User: The target is a GIY-YIG domain-containing protein.

Target sequence: MNYTYILRCRDGSLYTGWTNNLEKRLACHNEGKGAKYTRARRPVELAYYETFQTKEEAMRREWEIKRMTRAGKILLIEKQWKSGKK

Starting antibody Fv: VH: QITLKESGPTLVKPTQTLTLTCSFSGFSVSSDDVVVGWIRQPPGKALEWLALILKDKFKSHTTSLKTRLTISKDTSKNQVVLTMTNMDPVDTATYYCARARFVEDSSSWTFLIWGQGTTVTVSS VL: ELVLTQPPSVSAAPGQKVTISCSGSSSNTDEYLISWYQQLPGTAPKLLIYDYDDRPSGIPDRFSGSKSGTSATLGITGLQTGDEADYYCGTFDTRLGGYVFGGGTELTVL

Folding the sequences together gives this model.
């Protein structure tokens, strides 16, 4: 299973990524082994995710979400939170 | 040792289609962590990225040349192929293929391993 | 679209330090991860620095990178005549789905 996700960083900024193992990737980010952007902005928490059958779908969605404004990303997060999805 | 080598014609005429191949040693192009790009450099000028490919359903092209460029993987020959249509003298350049450093954050992709380049002259 | 701007040339004497800047044209360039490439005369580019300040295996620590705001800087200490080359910054722009290079900087070691 492949994931596209948004992290909320300590400074309130939003980071978008993809992975095939969401729990492991979140741990990597918080250990400072994830990405350059999040290393200086720890701790981070999972704010949003989507699931895909293929790596290519998740990677393409990463690019789509990275094109969004902060307001657009917040709408994704709020919609998923209101649905009770965790 | 991982190496890349470009091959193709050194001289093409205006309007012709250029086909370049990037051949690989030390790895399989079919691996799902192999991203290959093409970069060109006109004589005395800056590097210009052209295209990249991970898979047939995951590739991209520089916007200005998108309609002229095709990139594909030929897994049976362990190669990446770049095709550029309607060549013009301004397309005279050294063409490089390069393998990206693959990580789970595409914003961190960077060209780690380069071929030696092949020079293509476009002249009548 | 993103444009990376570099000074066209820099020079310094052997043994000295030089810096090369790379500035983005957009207010959100501080989100881009800048890499640096060295191109010796007549050769293919070689990756020196990625993710602002990380070195690939085999790159000596006299090559360093840093970031300040929308600008990235390559630093070279202990200059050698063999460092005479063109230097390019570059980044993957996920918004465009493509790669962008700076215009290049010619380093002359006097």

Model: All structures and binding effects here are predictions; none of these binders has been made or tested.

User: Numbering sequentially along each chain, does heavy S106L with light T94G and G97I favour or disfavour binding?

Model: It is predicted to disfavour binding, so the starting design remains the running best. In CDR-H3, heavy S106 hydrogen-bonds to target E62 and W63, whereas leucine only rests against them. In CDR-L3, light G94 gives up threonine's packing on target W63 and K66, although light I97 gains contact with W63. The added hydrophobic contact may not repay those losses.

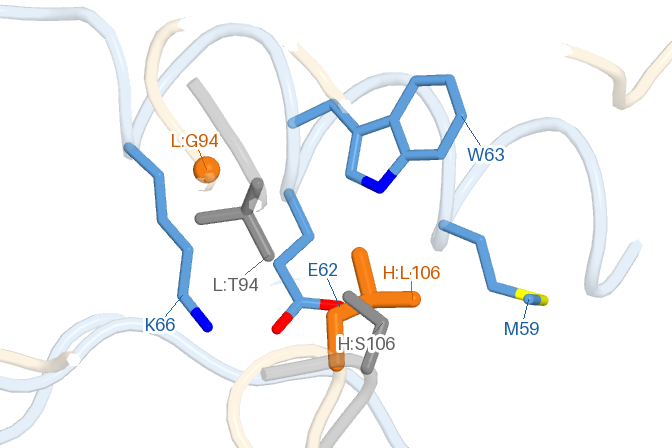
Heavy S106L and light T94G near target E62, W63 and K66, with old side chains gray, new ones orange and target residues blue. In every panel, a dashed line is a polar contact in that particular model; the text goes by what most predictions agree on, which may be fewer bonds.

User: Label heavy F58D with light D54R as gain, loss or neutral for binding.

Model: A large predicted loss. Heavy F58 in CDR-H2 lies against target E56, M59, R60 and W63, and light D54 in CDR-L2 forms a salt bridge with target K36. The variant cannot be placed reliably, but stripping away an aromatic surface and putting a positive charge beside a lysine are both plausible causes.

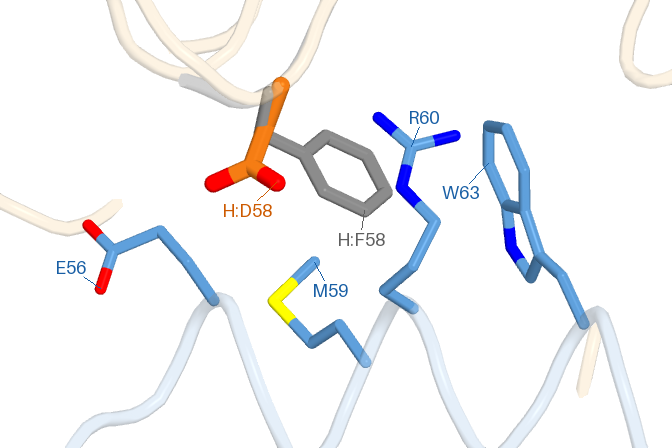
Heavy F58D, overlaid on the earlier design's pose, with target E56, M59, R60 and W63.

User: Can you tell me whether light D53Q, D54E and G97F improve or worsen binding?

Model: They worsen predicted binding greatly. Light D53 and D54 both pair with target K36, while light G97 just grazes target W63. No dependable pose emerges to show the new contacts. Glutamine removes a charge, glutamate moves one outward and phenylalanine adds bulk, and any of these could contribute.

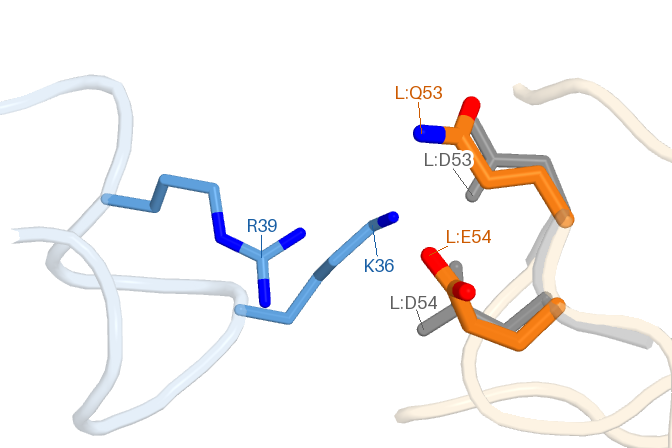
Light D53Q and D54E, overlaid on the earlier design's pose, with target K36 and R39.

User: Estimate whether heavy S106R with S107P improves, impairs or maintains binding.

Model: It is expected to impair binding. Heavy R106 loses serine's hydrogen bonds to target E62 and W63 and only brushes target Y15. Heavy position 107 trades a faint contact with target K66 for one with W18. A long side chain beside a rigid proline may keep CDR-H3 from settling against the target helix.

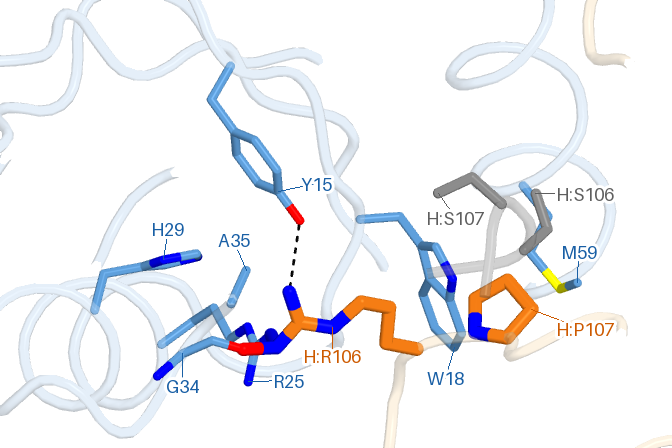
Heavy S106R and S107P, with the old binder overlaid on the new pose, near target Y15, W18 and M59.

User: Comment on whether heavy S107D with light D53E and F92L favours or disfavours binding.

Model: It disfavours binding in the prediction. Heavy D107 sits closer against target K66 than serine does, light E53 keeps the salt bridge to target K36, and light L92, like phenylalanine, meets target W63. Light E31 even gains a salt bridge to target K73, so the contacts do not explain the decline.

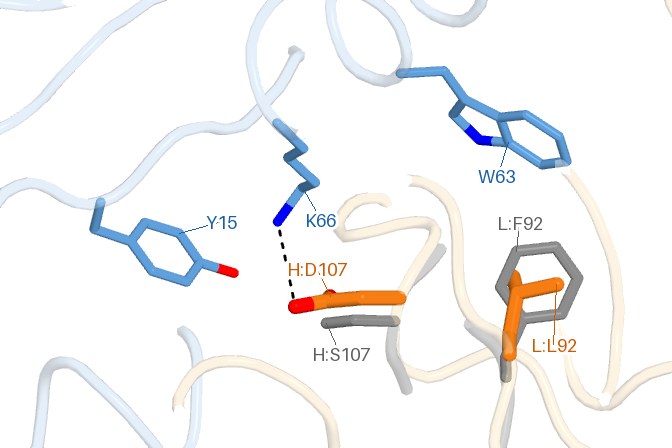
Heavy S107D and light F92L with target Y15, W63 and K66.

User: Is heavy W109F with light N28M a gain, a loss or neutral?

Model: A predicted gain, and this variant becomes the running best. Heavy F109 in CDR-H3 retains tryptophan's packing against target M59, while light position 28 in CDR-L1 has no lasting target contact before or after.

The contacts change nearby: heavy S107 now lies against target M59 and hydrogen-bonds to E62 and, through backbone, W63. Heavy D105 leaves target Y15 and the like-charged E62, while heavy E104 loses its salt bridge to target R25. The smaller ring may let the loop reseat, though neither mutation is tried alone.

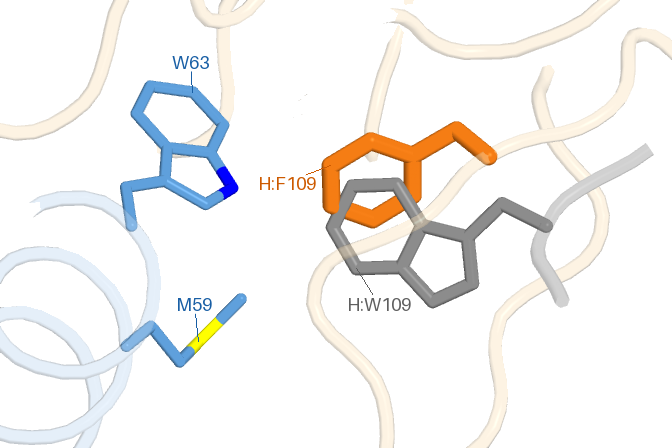
Heavy W109F with target M59 and W63.

User: Do heavy E104I and S107F with light D30F improve or worsen binding?

Model: They are predicted to worsen it sharply. In the running best, heavy E104 touches target W18, heavy S107 bonds to target E62 and W63, and light D30 meets target Y37 and pairs with R41. The variant has no reliable pose. Replacing these polar residues with bulky hydrophobic ones probably sacrifices both hydrogen bonding and charge pairing.

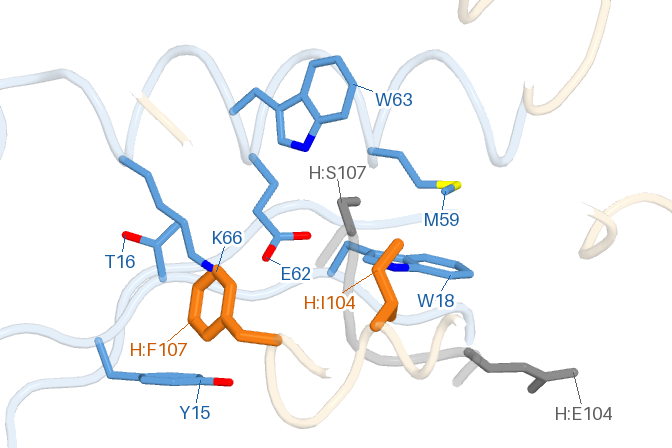
Heavy E104I and S107F, overlaid on the earlier design's pose, with target W18, M59, E62 and W63.

User: Would heavy F102E and D105S with light D30E improve, impair or maintain binding?

Model: They are expected to improve it, and all three carry forward into the running best. Heavy position 102 goes from grazing target K55 and M59 to grazing W18 and K55, now with a charge that complements the lysine. Heavy S105 gives up aspartate's salt bridge to target R25, but heavy E104 gains a backbone hydrogen bond there. Light E30 keeps the contacts with target Y37 and R41. Added packing of heavy S107 on target E62, and of light Y52 on target K36, suggests a better overall fit.

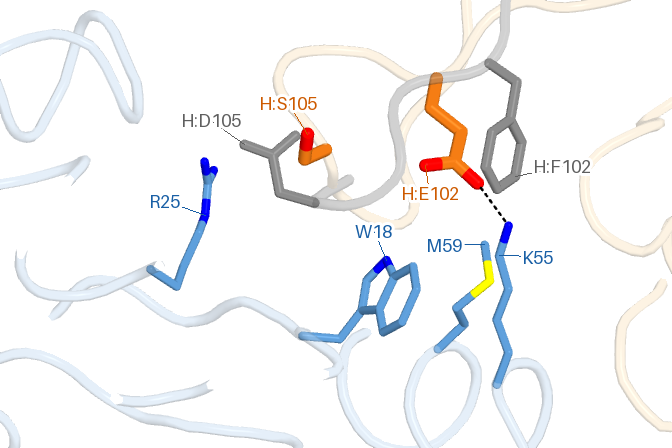
Heavy F102E and D105S with target W18, R25, K55 and M59.

User: Does heavy K59R with light F92L and T94Y favour or disfavour binding?

Model: It strongly disfavours predicted binding. Heavy R59 loses lysine's backbone hydrogen bond to target R60. Light L92 still meets target W63, and light Y94 adds that tryptophan to threonine's contact with target K66. However, heavy E104 loses its hydrogen bond to target R25 and its packing on A35, so reshaping the surface around W63 may disturb contacts farther away.

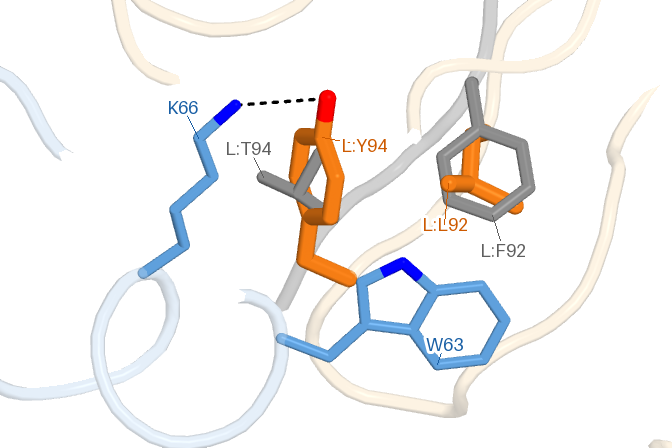
Light F92L and T94Y with target W63 and K66.

User: Label heavy E102F with light E30D as gain, loss or neutral.

Model: A large computed loss. Heavy F102 presses on target W18, which glutamate only skims. The shorter light D30 keeps the salt bridge to target R41 but loses Y37, and heavy E104 lets go of target A35 and the K36 backbone. Both mutations restore starting residues while leaving heavy S105, which implies that at least one of these glutamates matters in this setting.

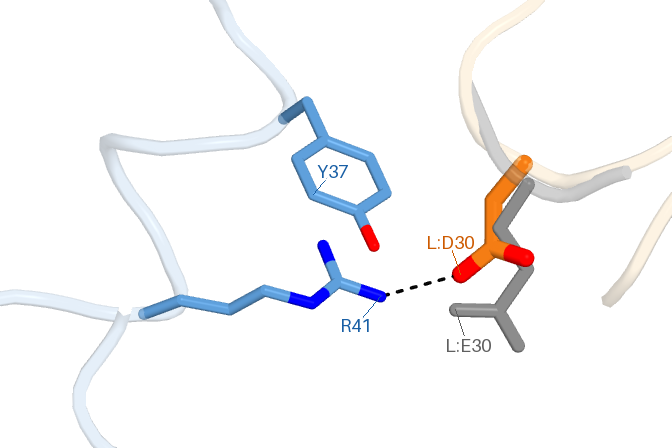
Light E30D with target Y37 and R41.

User: Can you tell me whether heavy S105N, S106V and S107R improve or worsen binding?

Model: They worsen modelled binding substantially. Heavy N105 and V106 gain hydrogen bonds to target K66 and E62 respectively, where the serines make only faint contacts. But heavy S107 nestles against target M59, E62 and W63, bonding to each, whereas arginine lies beside the like-charged target K66. Losing that snug polar fit probably outweighs the additions.

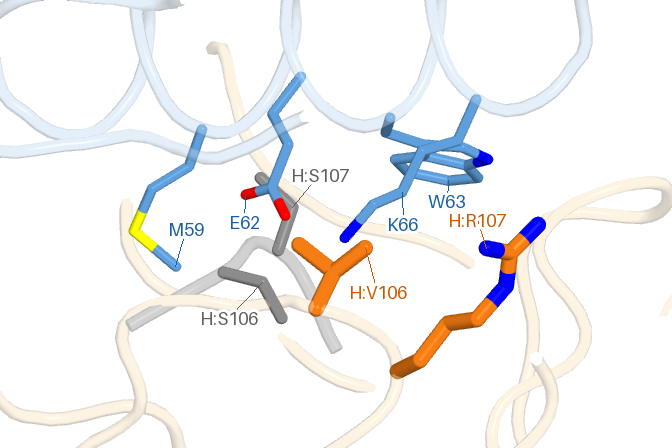
Heavy S106V and S107R, with the old binder overlaid on the new pose, near target M59, E62, W63 and K66.

User: Estimate whether heavy D33W and K59D with light G97L improve, impair or maintain binding.

Model: They are expected to impair it severely. Heavy W33 in CDR-H1 covers target W18, K55 and M59, and light L97 reaches target W63 and R67, where the old residues hardly engage. Heavy D59 loses the backbone bond to target R60. The pose also shifts, and heavy D32 and E104 lose backbone bonds to target K55 and R25 respectively. The extra bulk may displace the binder.

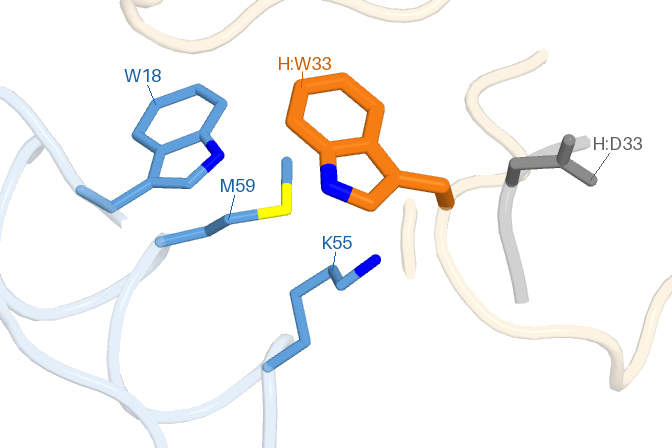
Heavy D33W with target W18, K55 and M59.

User: Comment on whether light R95L with G97P favours or disfavours binding.

Model: It is predicted to favour binding and becomes the running best. Light L95 keeps arginine's packing on target R67, though not its backbone hydrogen bond, and light P97 rests on target W63, which glycine scarcely reaches. Heavy K59 loses its backbone bond to target R60. Removing a positive charge beside R67 and stiffening CDR-L3 could both help, but their effects are not separated.

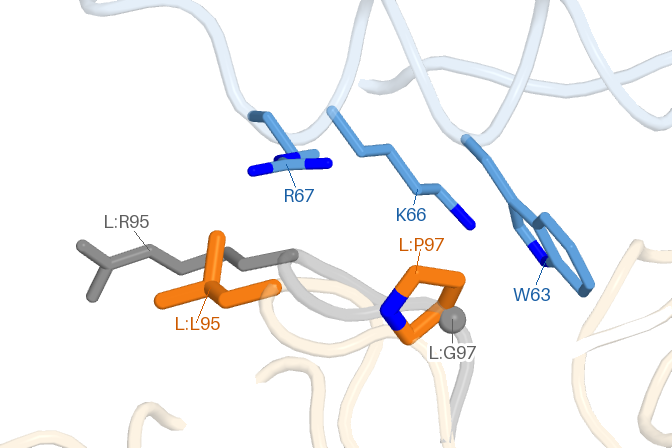
Light R95L and G97P with target W63, K66 and R67.

User: Is the light E30R, D51P and L96R variant a gain, a loss or neutral?

Model: A large predicted loss. Light R30 abandons glutamate's contact with target Y37 and salt bridge to R41, and light P51 loses a backbone hydrogen bond to target K36. Light position 96 stays at the fringe of target R67, while light D53 no longer pairs with K36. Making the light chain more positive probably suits this basic surface poorly.

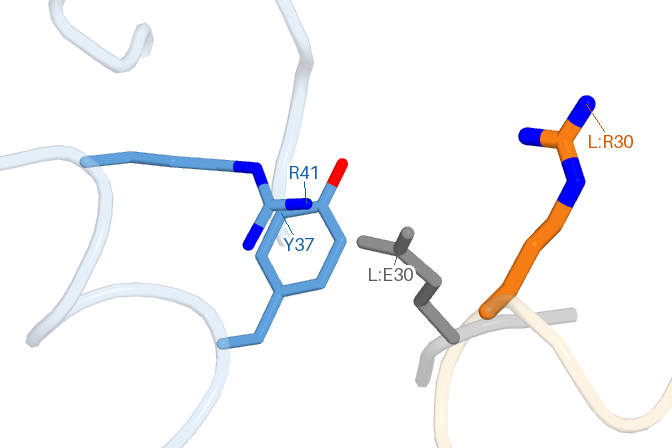
Light E30R with target Y37 and R41.

User: Does heavy L52Y with S107E improve or worsen binding?

Model: It worsens predicted binding greatly. Heavy Y52 loses leucine's marginal contact with target W63. Heavy E107 reaches target Y15 and forms a salt bridge with K66, but forfeits serine's hydrogen-bond network and sits near the negative target E62. The new bridge seems a poor exchange for that network, although the tyrosine may also contribute.

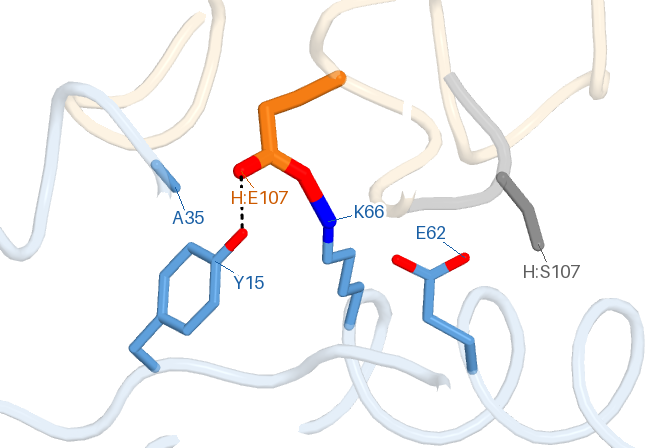
Heavy S107E, with the old binder overlaid on the new pose, near target Y15, E62 and K66.

User: Would heavy K57N with light D53W improve, impair or maintain binding?

Model: It is expected to impair binding by a wide margin. Heavy position 57 exchanges a salt bridge with target E57 for a backbone hydrogen bond to target R60. Light W53 leans on target K36 without aspartate's charge pairing. The pose shifts and heavy L54 leaves target M59, suggesting that the salt bridges help orient the binder.

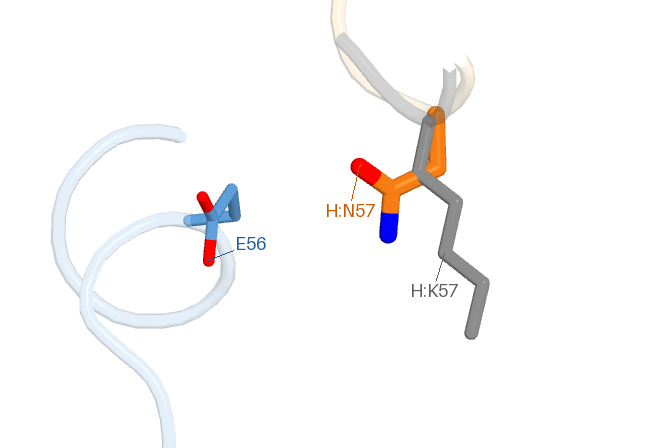
Heavy K57N, with the old binder overlaid on the new pose, near target E56.

User: Which design is best overall, and what does this target want from a binder?

Model: The best carries heavy F102E, D105S and W109F with light N28M, D30E, R95L and G97P. Its predicted binding is far better than the start's, and its interface is modelled with confidence.

Final sequence: VH: QITLKESGPTLVKPTQTLTLTCSFSGFSVSSDDVVVGWIRQPPGKALEWLALILKDKFKSHTTSLKTRLTISKDTSKNQVVLTMTNMDPVDTATYYCARAREVESSSSFTFLIWGQGTTVTVSS VL: ELVLTQPPSVSAAPGQKVTISCSGSSSMTEEYLISWYQQLPGTAPKLLIYDYDDRPSGIPDRFSGSKSGTSATLGITGLQTGDEADYYCGTFDTLLPGYVFGGGTELTVL

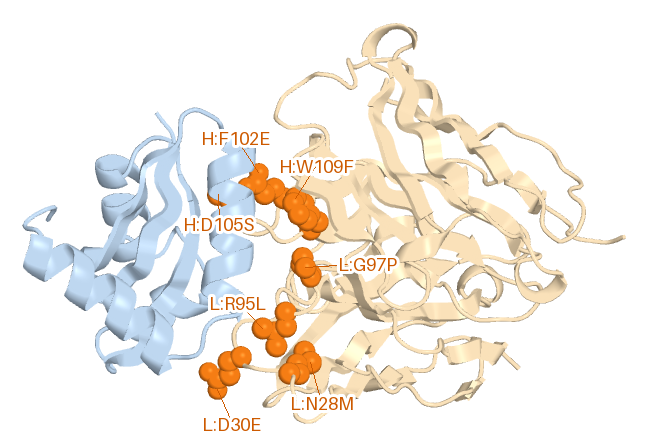
The whole final complex, with the target pale blue, the binder pale orange and side chains that differ from the start as orange spheres.

The predictions favour a small polar serine at heavy 107, hydrogen-bonded to the target helix at M59, E62 and W63. Around it they favour hydrophobic packing: heavy L54, F58 and F109 on target M59, heavy F58 with light F92 and P97 on target W63, and light L95 on target R67.

Farther out, they favour complementary charges: light E30 for target R41, light D53 and D54 for target K36, heavy E102 for target K55, and heavy K57 for target E57. Heavy E104 adds hydrogen bonds involving backbone at target R25 and K36.

Because the mutations come in groups, lessons about single positions remain inferences. Still, the predictions argue against bulky or charged residues at heavy 106 and 107, removing or reversing the light chain's negative charges at the interface, and adding large side chains that gain contact at the expense of existing hydrogen bonds and salt bridges.